Engineer: The target is a DUF4145 domain-containing protein from Cytophaga: MYKMKLFKDITAEEIKQECILVEDLLQASLNKASLLPVARLVAIMTLEKTLRHILYAEYKTITKIKFSVLIDKGCQCGYMKTDIAEEFRKLKEYRNASAHHGLMLLDTIETYMPVNEIIQHIHDLLDNFALTKEG

The starting design is an 83-residue minibinder: MSKEIEELLKEPKKALGNDKVDHDNVIVLAKVYLRVMKEIEKSSSSGDDPGDNKQLKRILDIIADKIFENLDQEIKEDDEDDE

This is the structural model for those sequences.
């Protein structure tokens, strides 16, 4: 039996490379504004991959896990406080709304965590995960 | 137009190399966009070829549209049962 998208765990190095891509997209959006929502959506996608990565290593059986469940489990495990978990849930709402409404949500960026803060949380999650990992 | 850009547009995963994340179309397309954008910036510094820059800028617009389409599709596939 084959599982497609949740079969592979992304490595911490691959996550860091995606963060570099997000930073490059964000910089490029200064010259082409339509890239800003792309940078934000890629950042959210990378955040989900990060949560899946740190929770996969701890539980080793997490597959087909929704983003909302990854946020809940990450908070329960102490990887983020409840206020940060709520901000991540707002990011999931942005992602879902973008799928339904497209680019019309550009005006709502002030209600969502900025892209550079998403990237910082990704690095913090990876650092926290590395500290809890046994040698 | 450079041979590197033509090859990148034809076979982007191969041109980007093996150490890149290549399972995700959005990631690949975003990397292609940035490479083409760097080529435009390099050409503009030289000031030599406005026709190539105009073609490359149209290619950037197409890539941006494809990034958004693929990202939208990927989100739908992963989280549609969230509602």
């Amino acid at each position: 039996m084959y599982k497609m998208k949740l079969f592979k765990d992304i490595t911490a190095e691959e996550i860091k490379q995606e963060c570099i891509l997000v930073e490059d997209l964000l910089q490029a959006s200064l010259n082409k504004a339509s890239l800003l929502p792309v940078a934000r959506l890629v950042a959210i996608m990378t955040l989900e991959k990060t949560l899946r990565h740190i929770l996969y290593a701890e539980y080793k059986t997490i597959t087909k896990i929704k983003f909302s469940v990854l946020i809940d489990k990450g908070c329960q495990c102490g990887y983020m406080k409840t206020d940060i978990a709520e901000e991540f849930r707002k990011l999931k709402e942005y992602r879902n709304a973008s799928a339904h409404h497209g680019l019309m949500l550009l005006d709502t960026i002030e209600t969502y965590m900025p892209v550079n803060e998403i990237i910082q949380h990704i690095h913090d999650l990876l650092d926290n995960f590395a500290l809890t990992k046994e040698g | 137009m450079s041979k590197e850009i033509e090859e990148l547009l034809k076979e982007p995963k191969k041109a980007l190399g093996n150490d890149k994340v290549d399972h995700d179309n959005v990631i690949v397309l975003a990397k292609v966009y940035l490479r083409v954008m760097k080529e435009i910036e390099k050409s503009s510094s030289s000031g030599d070829d406005p026709g190539d820059n105009k073609q490359l800028k149209r290619i950037l617009d197409i890539i941006a549209d494809k990034i958004f389409e693929n990202l939208d599709q990927e989100i739908k596939e992963d989280d549609e049962d969230d509602e």

How does it sit?

Analyst: Every structure and outcome here is computed by a prediction model, with nothing measured in a laboratory. On binder helix 2, Ile27, Ala30, Tyr33, Leu34 and Met37 lie along the target from Glu18 to Leu35. On helix 3, Ile67, Phe68, Leu71 and Ile75 cover a largely nonpolar patch including target Val38, Leu41, Ala99 and Leu103. The binder's acidic end reaches target Lys66 and Lys92.

Engineer: Call the best design so far the parent. What does I75L do in helix 3?

Analyst: I75L comes out behind in the prediction. Ile75 rests against target Arg95 and Ala99, while the leucine variant cannot be placed reliably. The two side chains are the same size, so branching may matter.

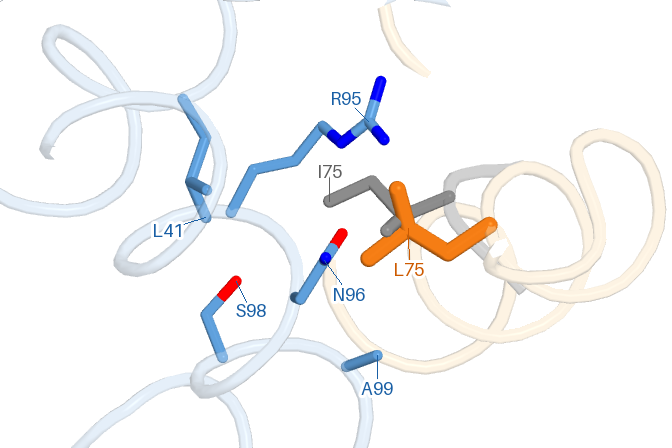
I75L near target Leu41, Arg95 and Ala99, with the old side chain gray, the new one orange and target residues blue. Only one of the repeated predictions is pictured each time, with dashes for its possible hydrogen bonds; some don't hold up in repeat predictions, and the text doesn't count them.

Engineer: And K31R, in helix 2?

Analyst: K31R is a predicted gain and becomes the parent. Lysine only grazes target Leu21, whereas arginine settles against it, perhaps because its longer, flat-ended side chain offers more packing surface.

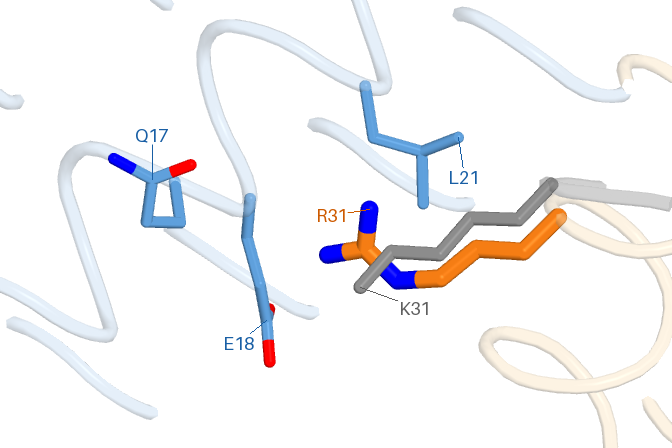
K31R beside target Gln17, Glu18 and Leu21.

Engineer: How does H23W/I27L/D72Q/D79A fare?

Analyst: It outperforms the parent in silico, and all four mutations carry forward. Trp23, like the histidine, has no steady partner, and Leu27 keeps target Glu18 and Leu21. Gln72 adds a hydrogen bond to the backbone of target Ala99, while Ala79 still touches target Asn96 but gives up its hydrogen bond. Binder Ile75 gains target Leu41 and Ser98, and binder Asp24 loses its salt bridge to target Lys49. No single mutation can take the credit.

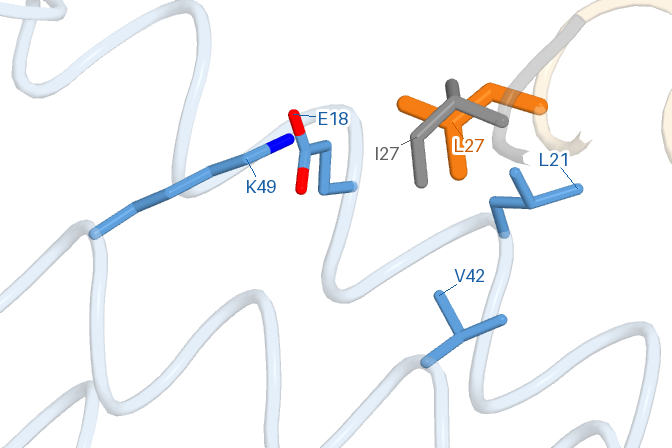
I27L among target Glu18, Leu21, Val42 and Lys49.

Engineer: What about N25W/R31S, both in helix 2?

Analyst: The pair is a large predicted loss, with no dependable placement. Asn25 has no steady target contact in the parent, but Arg31 leans on target Leu21. Shortening it or adding tryptophan's bulk could be responsible.

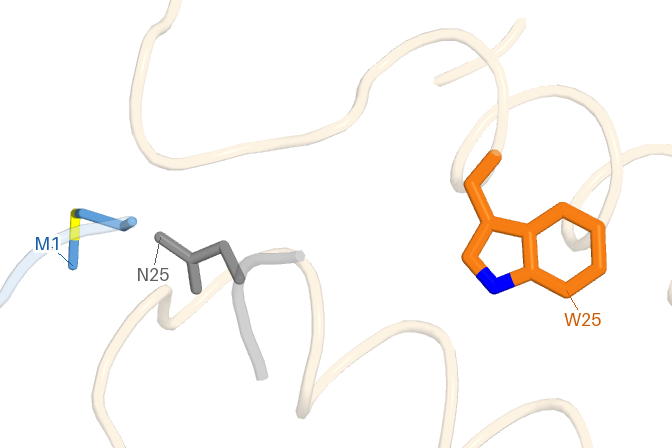
N25W, overlaid on the earlier design's pose, with target Met1.

Engineer: What happens with I75L on the current parent?

Analyst: It again underperforms in silico. Isoleucine now touches target Leu41, Arg95, Ser98 and Ala99, and leucine retains only Arg95 and Ala99. Binder Asp81 also loses its salt bridge to target Lys64. Isoleucine's shape seems the closer fit.

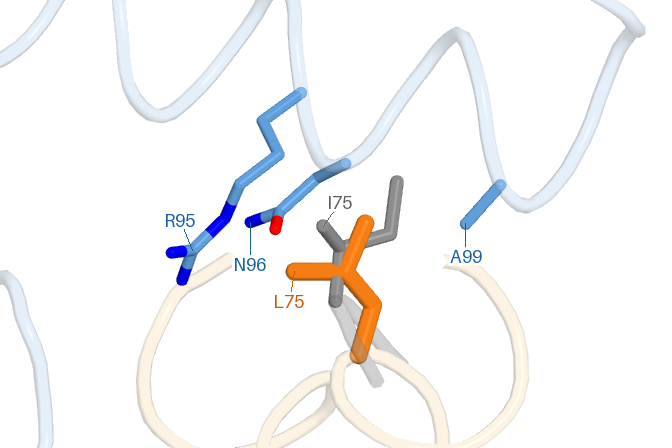
I75L with target Arg95, Asn96 and Ala99, the old binder overlaid on the new pose.

Engineer: And I75Y?

Analyst: I75Y is predicted to destabilize the complex substantially. Tyrosine keeps target Arg95 and reaches Met45 but leaves Leu41, Ser98 and Ala99. Binder Asp82 loses hydrogen bonds to the backbone of target Phe67 and Ser68, suggesting that the ring displaces the end of helix 3.

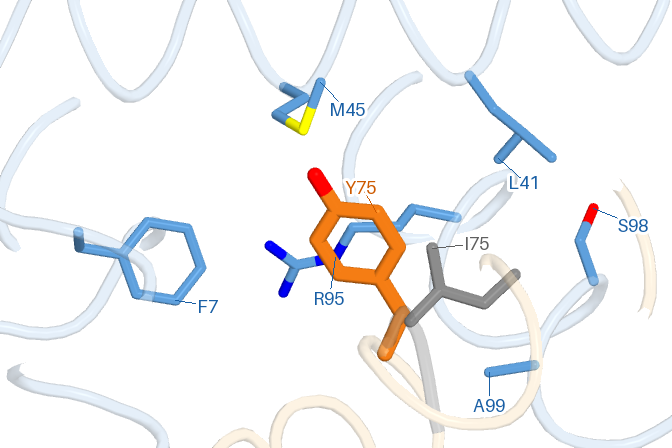
I75Y among target Leu41, Met45, Arg95, Ser98 and Ala99.

Engineer: What comes of P12S/D81A?

Analyst: It comes out ahead in the prediction and is the new parent. Position 12, in helix 1, has no steady target contact either way. Ala81 gives up a salt bridge to target Lys64 and a backbone hydrogen bond to target Lys66. Meanwhile binder Trp23 gains target Val42 and Met45, and binder Leu27 also reaches that methionine. This nonpolar packing may outweigh the polar losses, though neither mutation is isolated.

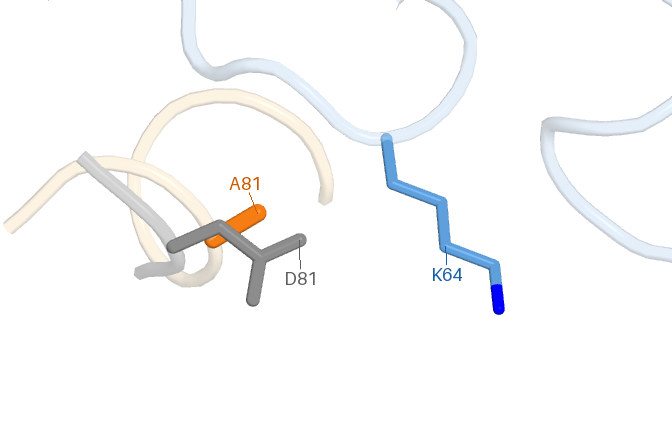
D81A beside target Lys64.

Engineer: How about L34A, in helix 2?

Analyst: L34A gives a predicted loss. Leucine spans target Asp24 and Leu25, while alanine reaches only Asp24, and binder Tyr33 slips off target Lys32. A methyl group is probably too small to cover this surface.

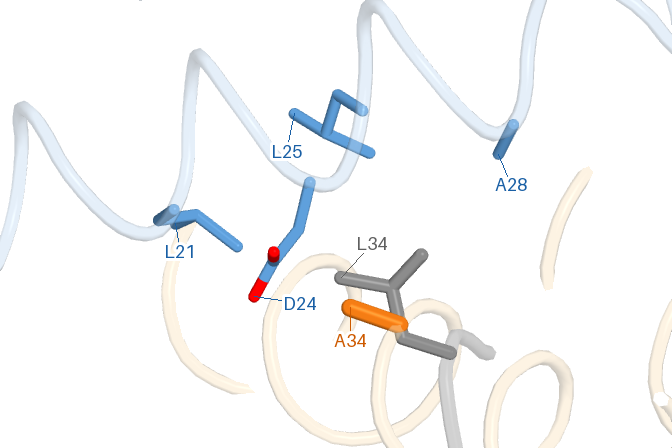
L34A facing target Leu21, Asp24, Leu25 and Ala28.

Engineer: And A81E/D82N, at the end of helix 3?

Analyst: That round falls far behind in the prediction. Glu81 finds no steady partner. Asp82 hydrogen-bonds to target Ser68 and forms a salt bridge with target Arg95, whereas neutral Asn82 merely brushes target Lys66. Losing the charge there is a plausible cause, but the two mutations arrive together.

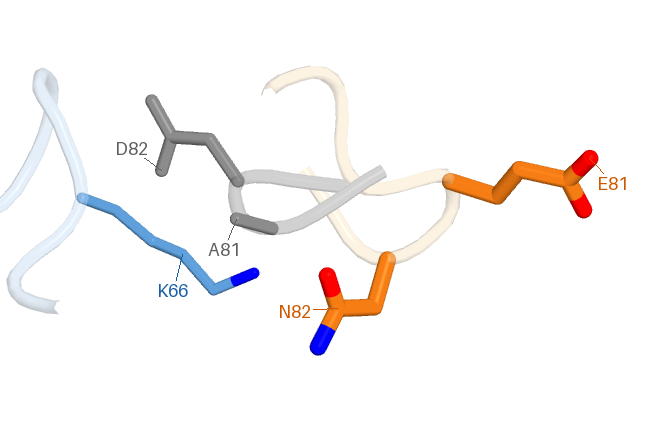
A81E/D82N near target Lys66, the old binder overlaid on the new pose.

Engineer: What does M37E/F68M/L71S/E77L do?

Analyst: It underperforms in silico and adopts a different pose. Binder positions 37, 68 and 71 lose their hold on target Ala28, Val38, Leu41 and Leu103, while Leu77 picks up target Leu6. Polar glutamate and serine likely suit those nonpolar partners poorly.

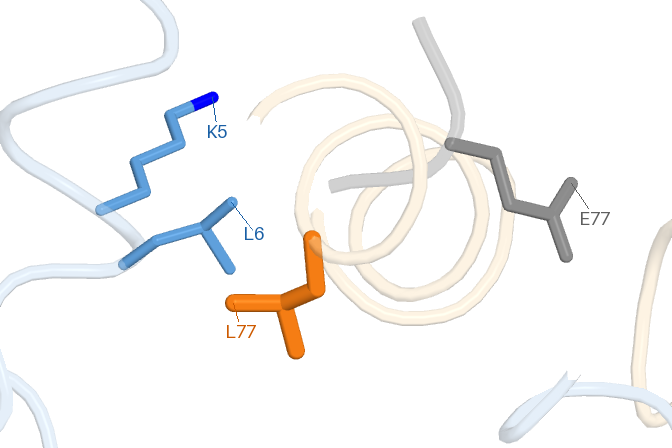
E77L near target Lys5 and Leu6, the old binder overlaid on the new pose.

Engineer: And A15L/L34D/I75L/D78A?

Analyst: The predicted loss is large, and no reliable pose emerges. Ala15 has no steady target contact, but the other mutations replace interface residues. Aspartate at 34 would face target Asp24, inviting repulsion, and I75L is already unfavorable alone. Their shares cannot be separated.

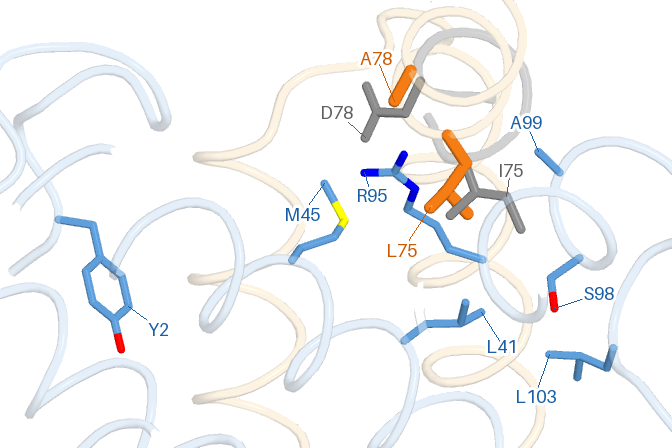
I75L/D78A with target Leu41, Met45, Arg95 and Ala99.

Engineer: How does L27S/L71M compare with the parent?

Analyst: It comes out behind in the prediction. Ser27 keeps target Leu21 but drops Glu18, Val42 and Met45. Met71 keeps target Val38 and trades Leu41 and Leu103 for Val42. Thinner hydrophobic coverage from either helix may explain it.

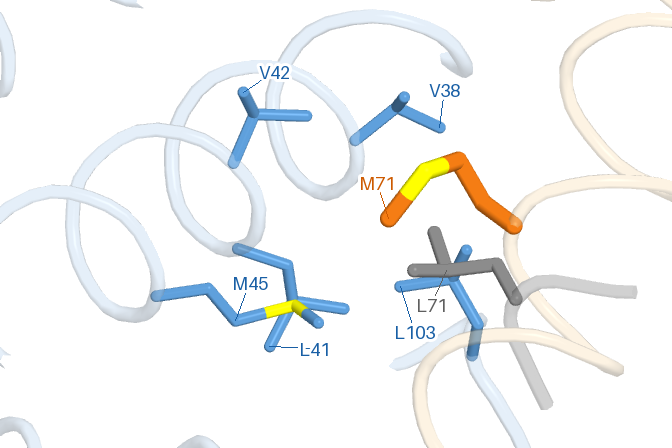
L71M among target Val38, Leu41, Val42, Met45 and Leu103.

Engineer: What about Y33F, in helix 2?

Analyst: Y33F underperforms badly in silico. Tyrosine lies against target Lys32 and Leu35, but phenylalanine has no steady contact and the binder sits differently. Only a hydroxyl is removed, and the contacts do not reveal why it matters so much.

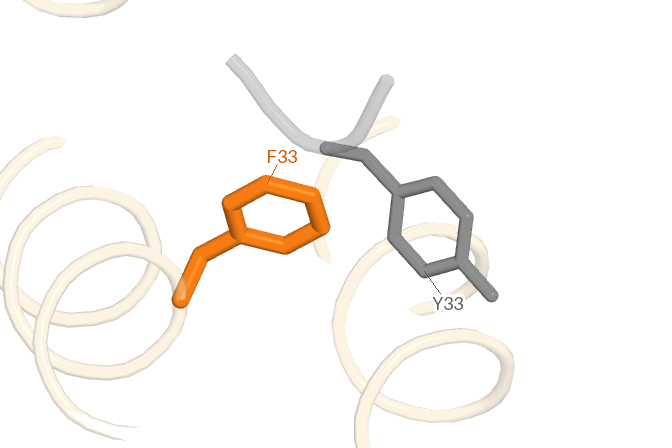
Y33F, the old binder overlaid on the new pose, with no target residue close enough to draw.

Engineer: And Y33W?

Analyst: Y33W is also a large predicted loss. Tryptophan keeps target Lys32 and Leu35 and adds Ala28, which binder Met37 loses. Binder Asp78 leaves target Arg95 and pairs with target Lys64. Taken with phenylalanine, this suggests a preference for tyrosine's particular shape and polar tip.

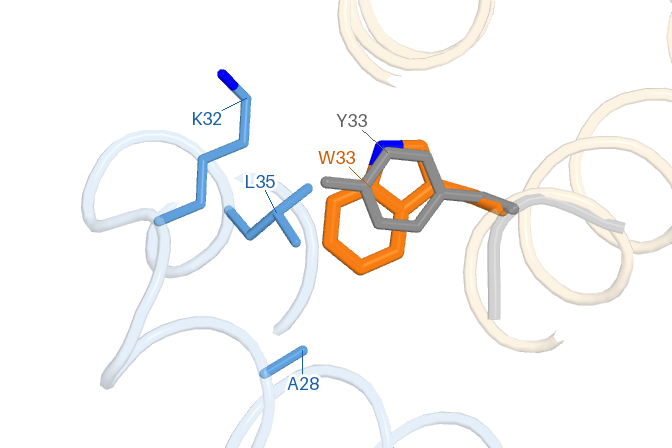
Y33W against target Ala28, Lys32 and Leu35.

Engineer: What does I5S do in helix 1?

Analyst: I5S is predicted to stabilize the complex and joins the parent. Neither side chain touches the target steadily, so the contacts do not explain the gain.

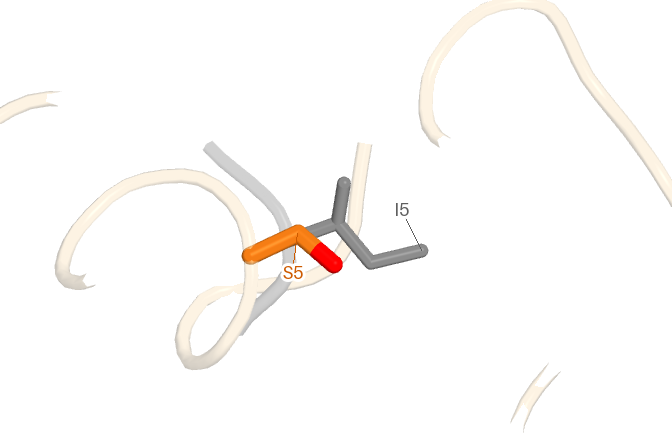
I5S, with no target residue near enough to draw.

Engineer: And D78V, in helix 3?

Analyst: D78V brings a predicted loss. Aspartate touches target Arg95 but sits near the like charge of target Glu48. Valine removes that repulsion and adds target Tyr2 and Met45, yet binder Leu27 loses that same methionine. The exchange may be a poor one, or the acid may suit the neighboring arginine.

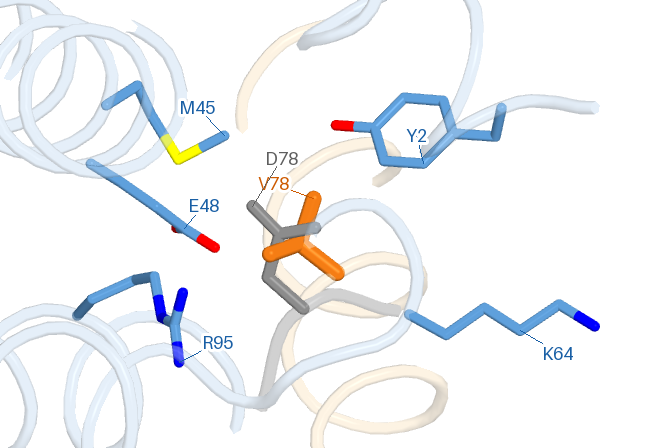
D78V among target Tyr2, Met45, Glu48 and Arg95.

Engineer: How does L27S/M37L/F68W/I75D fare?

Analyst: It lands far behind in the prediction, without a trustworthy pose. All four original residues pack against the target. Putting a charge beside target Leu41 and Ala99 and shrinking binder Leu27 are likely costs, though neither is isolated.

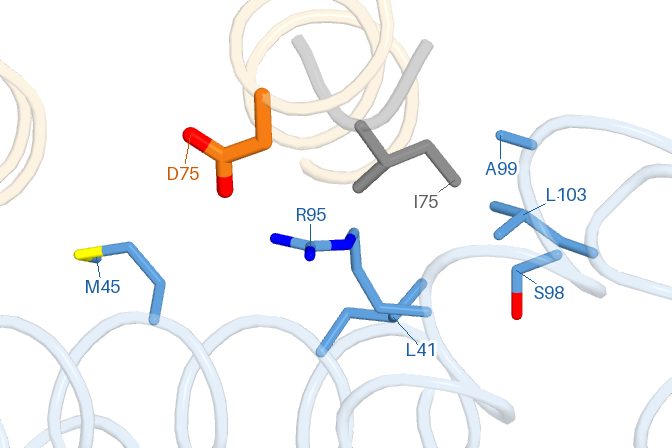
I75D, overlaid on the earlier design's pose, near target Leu41, Arg95, Ser98 and Ala99.

Engineer: What about L34F?

Analyst: L34F is predicted to destabilize the complex strongly. The ring keeps target Asp24 and Leu25 and adds Ala28, but the pose shifts. Binder Leu27 loses target Val42 and Met45, and binder Ala30 loses target Leu25. With alanine also behind, leucine's intermediate size seems to seat helix 2 best.

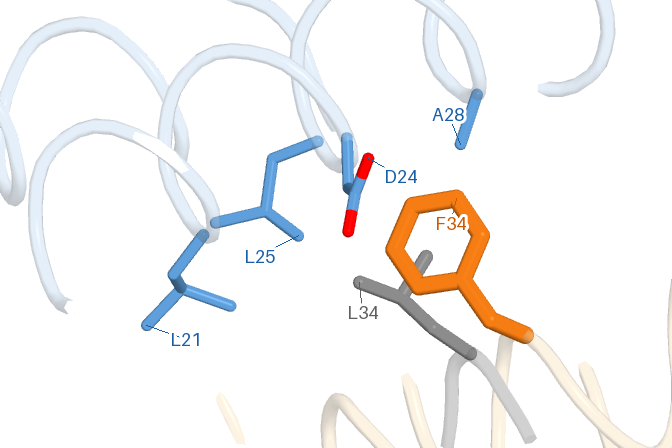
L34F facing target Leu21, Asp24, Leu25 and Ala28.

Engineer: And W23M/F68L/L71M/I75V?

Analyst: That set underperforms by a wide margin in silico. Met23 and Val75 keep the same partners, but Leu68 and Met71 both lose target Val38. Met71 gains target Met45 as binder Leu27 loses it. Individually conservative mutations may together loosen the packing.

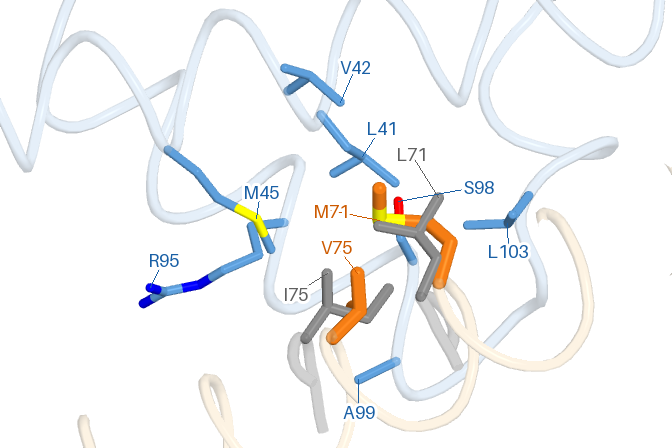
L71M/I75V with target Leu41, Met45, Arg95, Ala99 and Leu103.

Engineer: Which design is best overall?

Analyst: The parent carrying I5S/P12S/H23W/I27L/K31R/D72Q/D79A/D81A comes out far ahead of the start in the prediction, with a confidently modelled interface: MSKESEELLKESKKALGNDKVDWDNVLVLARVYLRVMKEIEKSSSSGDDPGDNKQLKRILDIIADKIFENLQQEIKEDAEADE

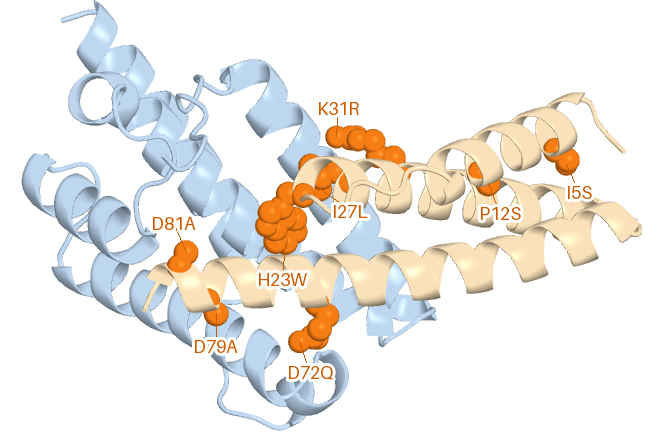
The final complex, with the target pale blue, the binder pale orange and side chains that differ from the start as orange spheres.

Engineer: What does this target want from a binder?

Analyst: The predictions favor closely fitted nonpolar faces on two helices. On helix 2, Trp23 and Leu27 cover target Val42 and Met45, Arg31 lies on target Leu21, Tyr33 meets target Lys32 and Leu35, and Leu34 fits against target Asp24 and Leu25. On helix 3, Phe68 and Leu71 cover target Val38 and Leu103, and Ile75 sits between target Leu41 and Ala99. Polar contacts complete the interface, with Gln72 bonding to the backbone of target Ser98 and Ala99, and acidic Asp82 pairing with target Lys92 and Arg95.

Single mutations give the clearest interface evidence, favoring binder Arg31, Tyr33, Leu34, Ile75 and Asp78. The predictions disfavor resizing positions 33, 34 and 75, and combinations that make the nonpolar face polar or neutralize Asp82. They also discourage adding a local contact at the expense of packing elsewhere along the helices.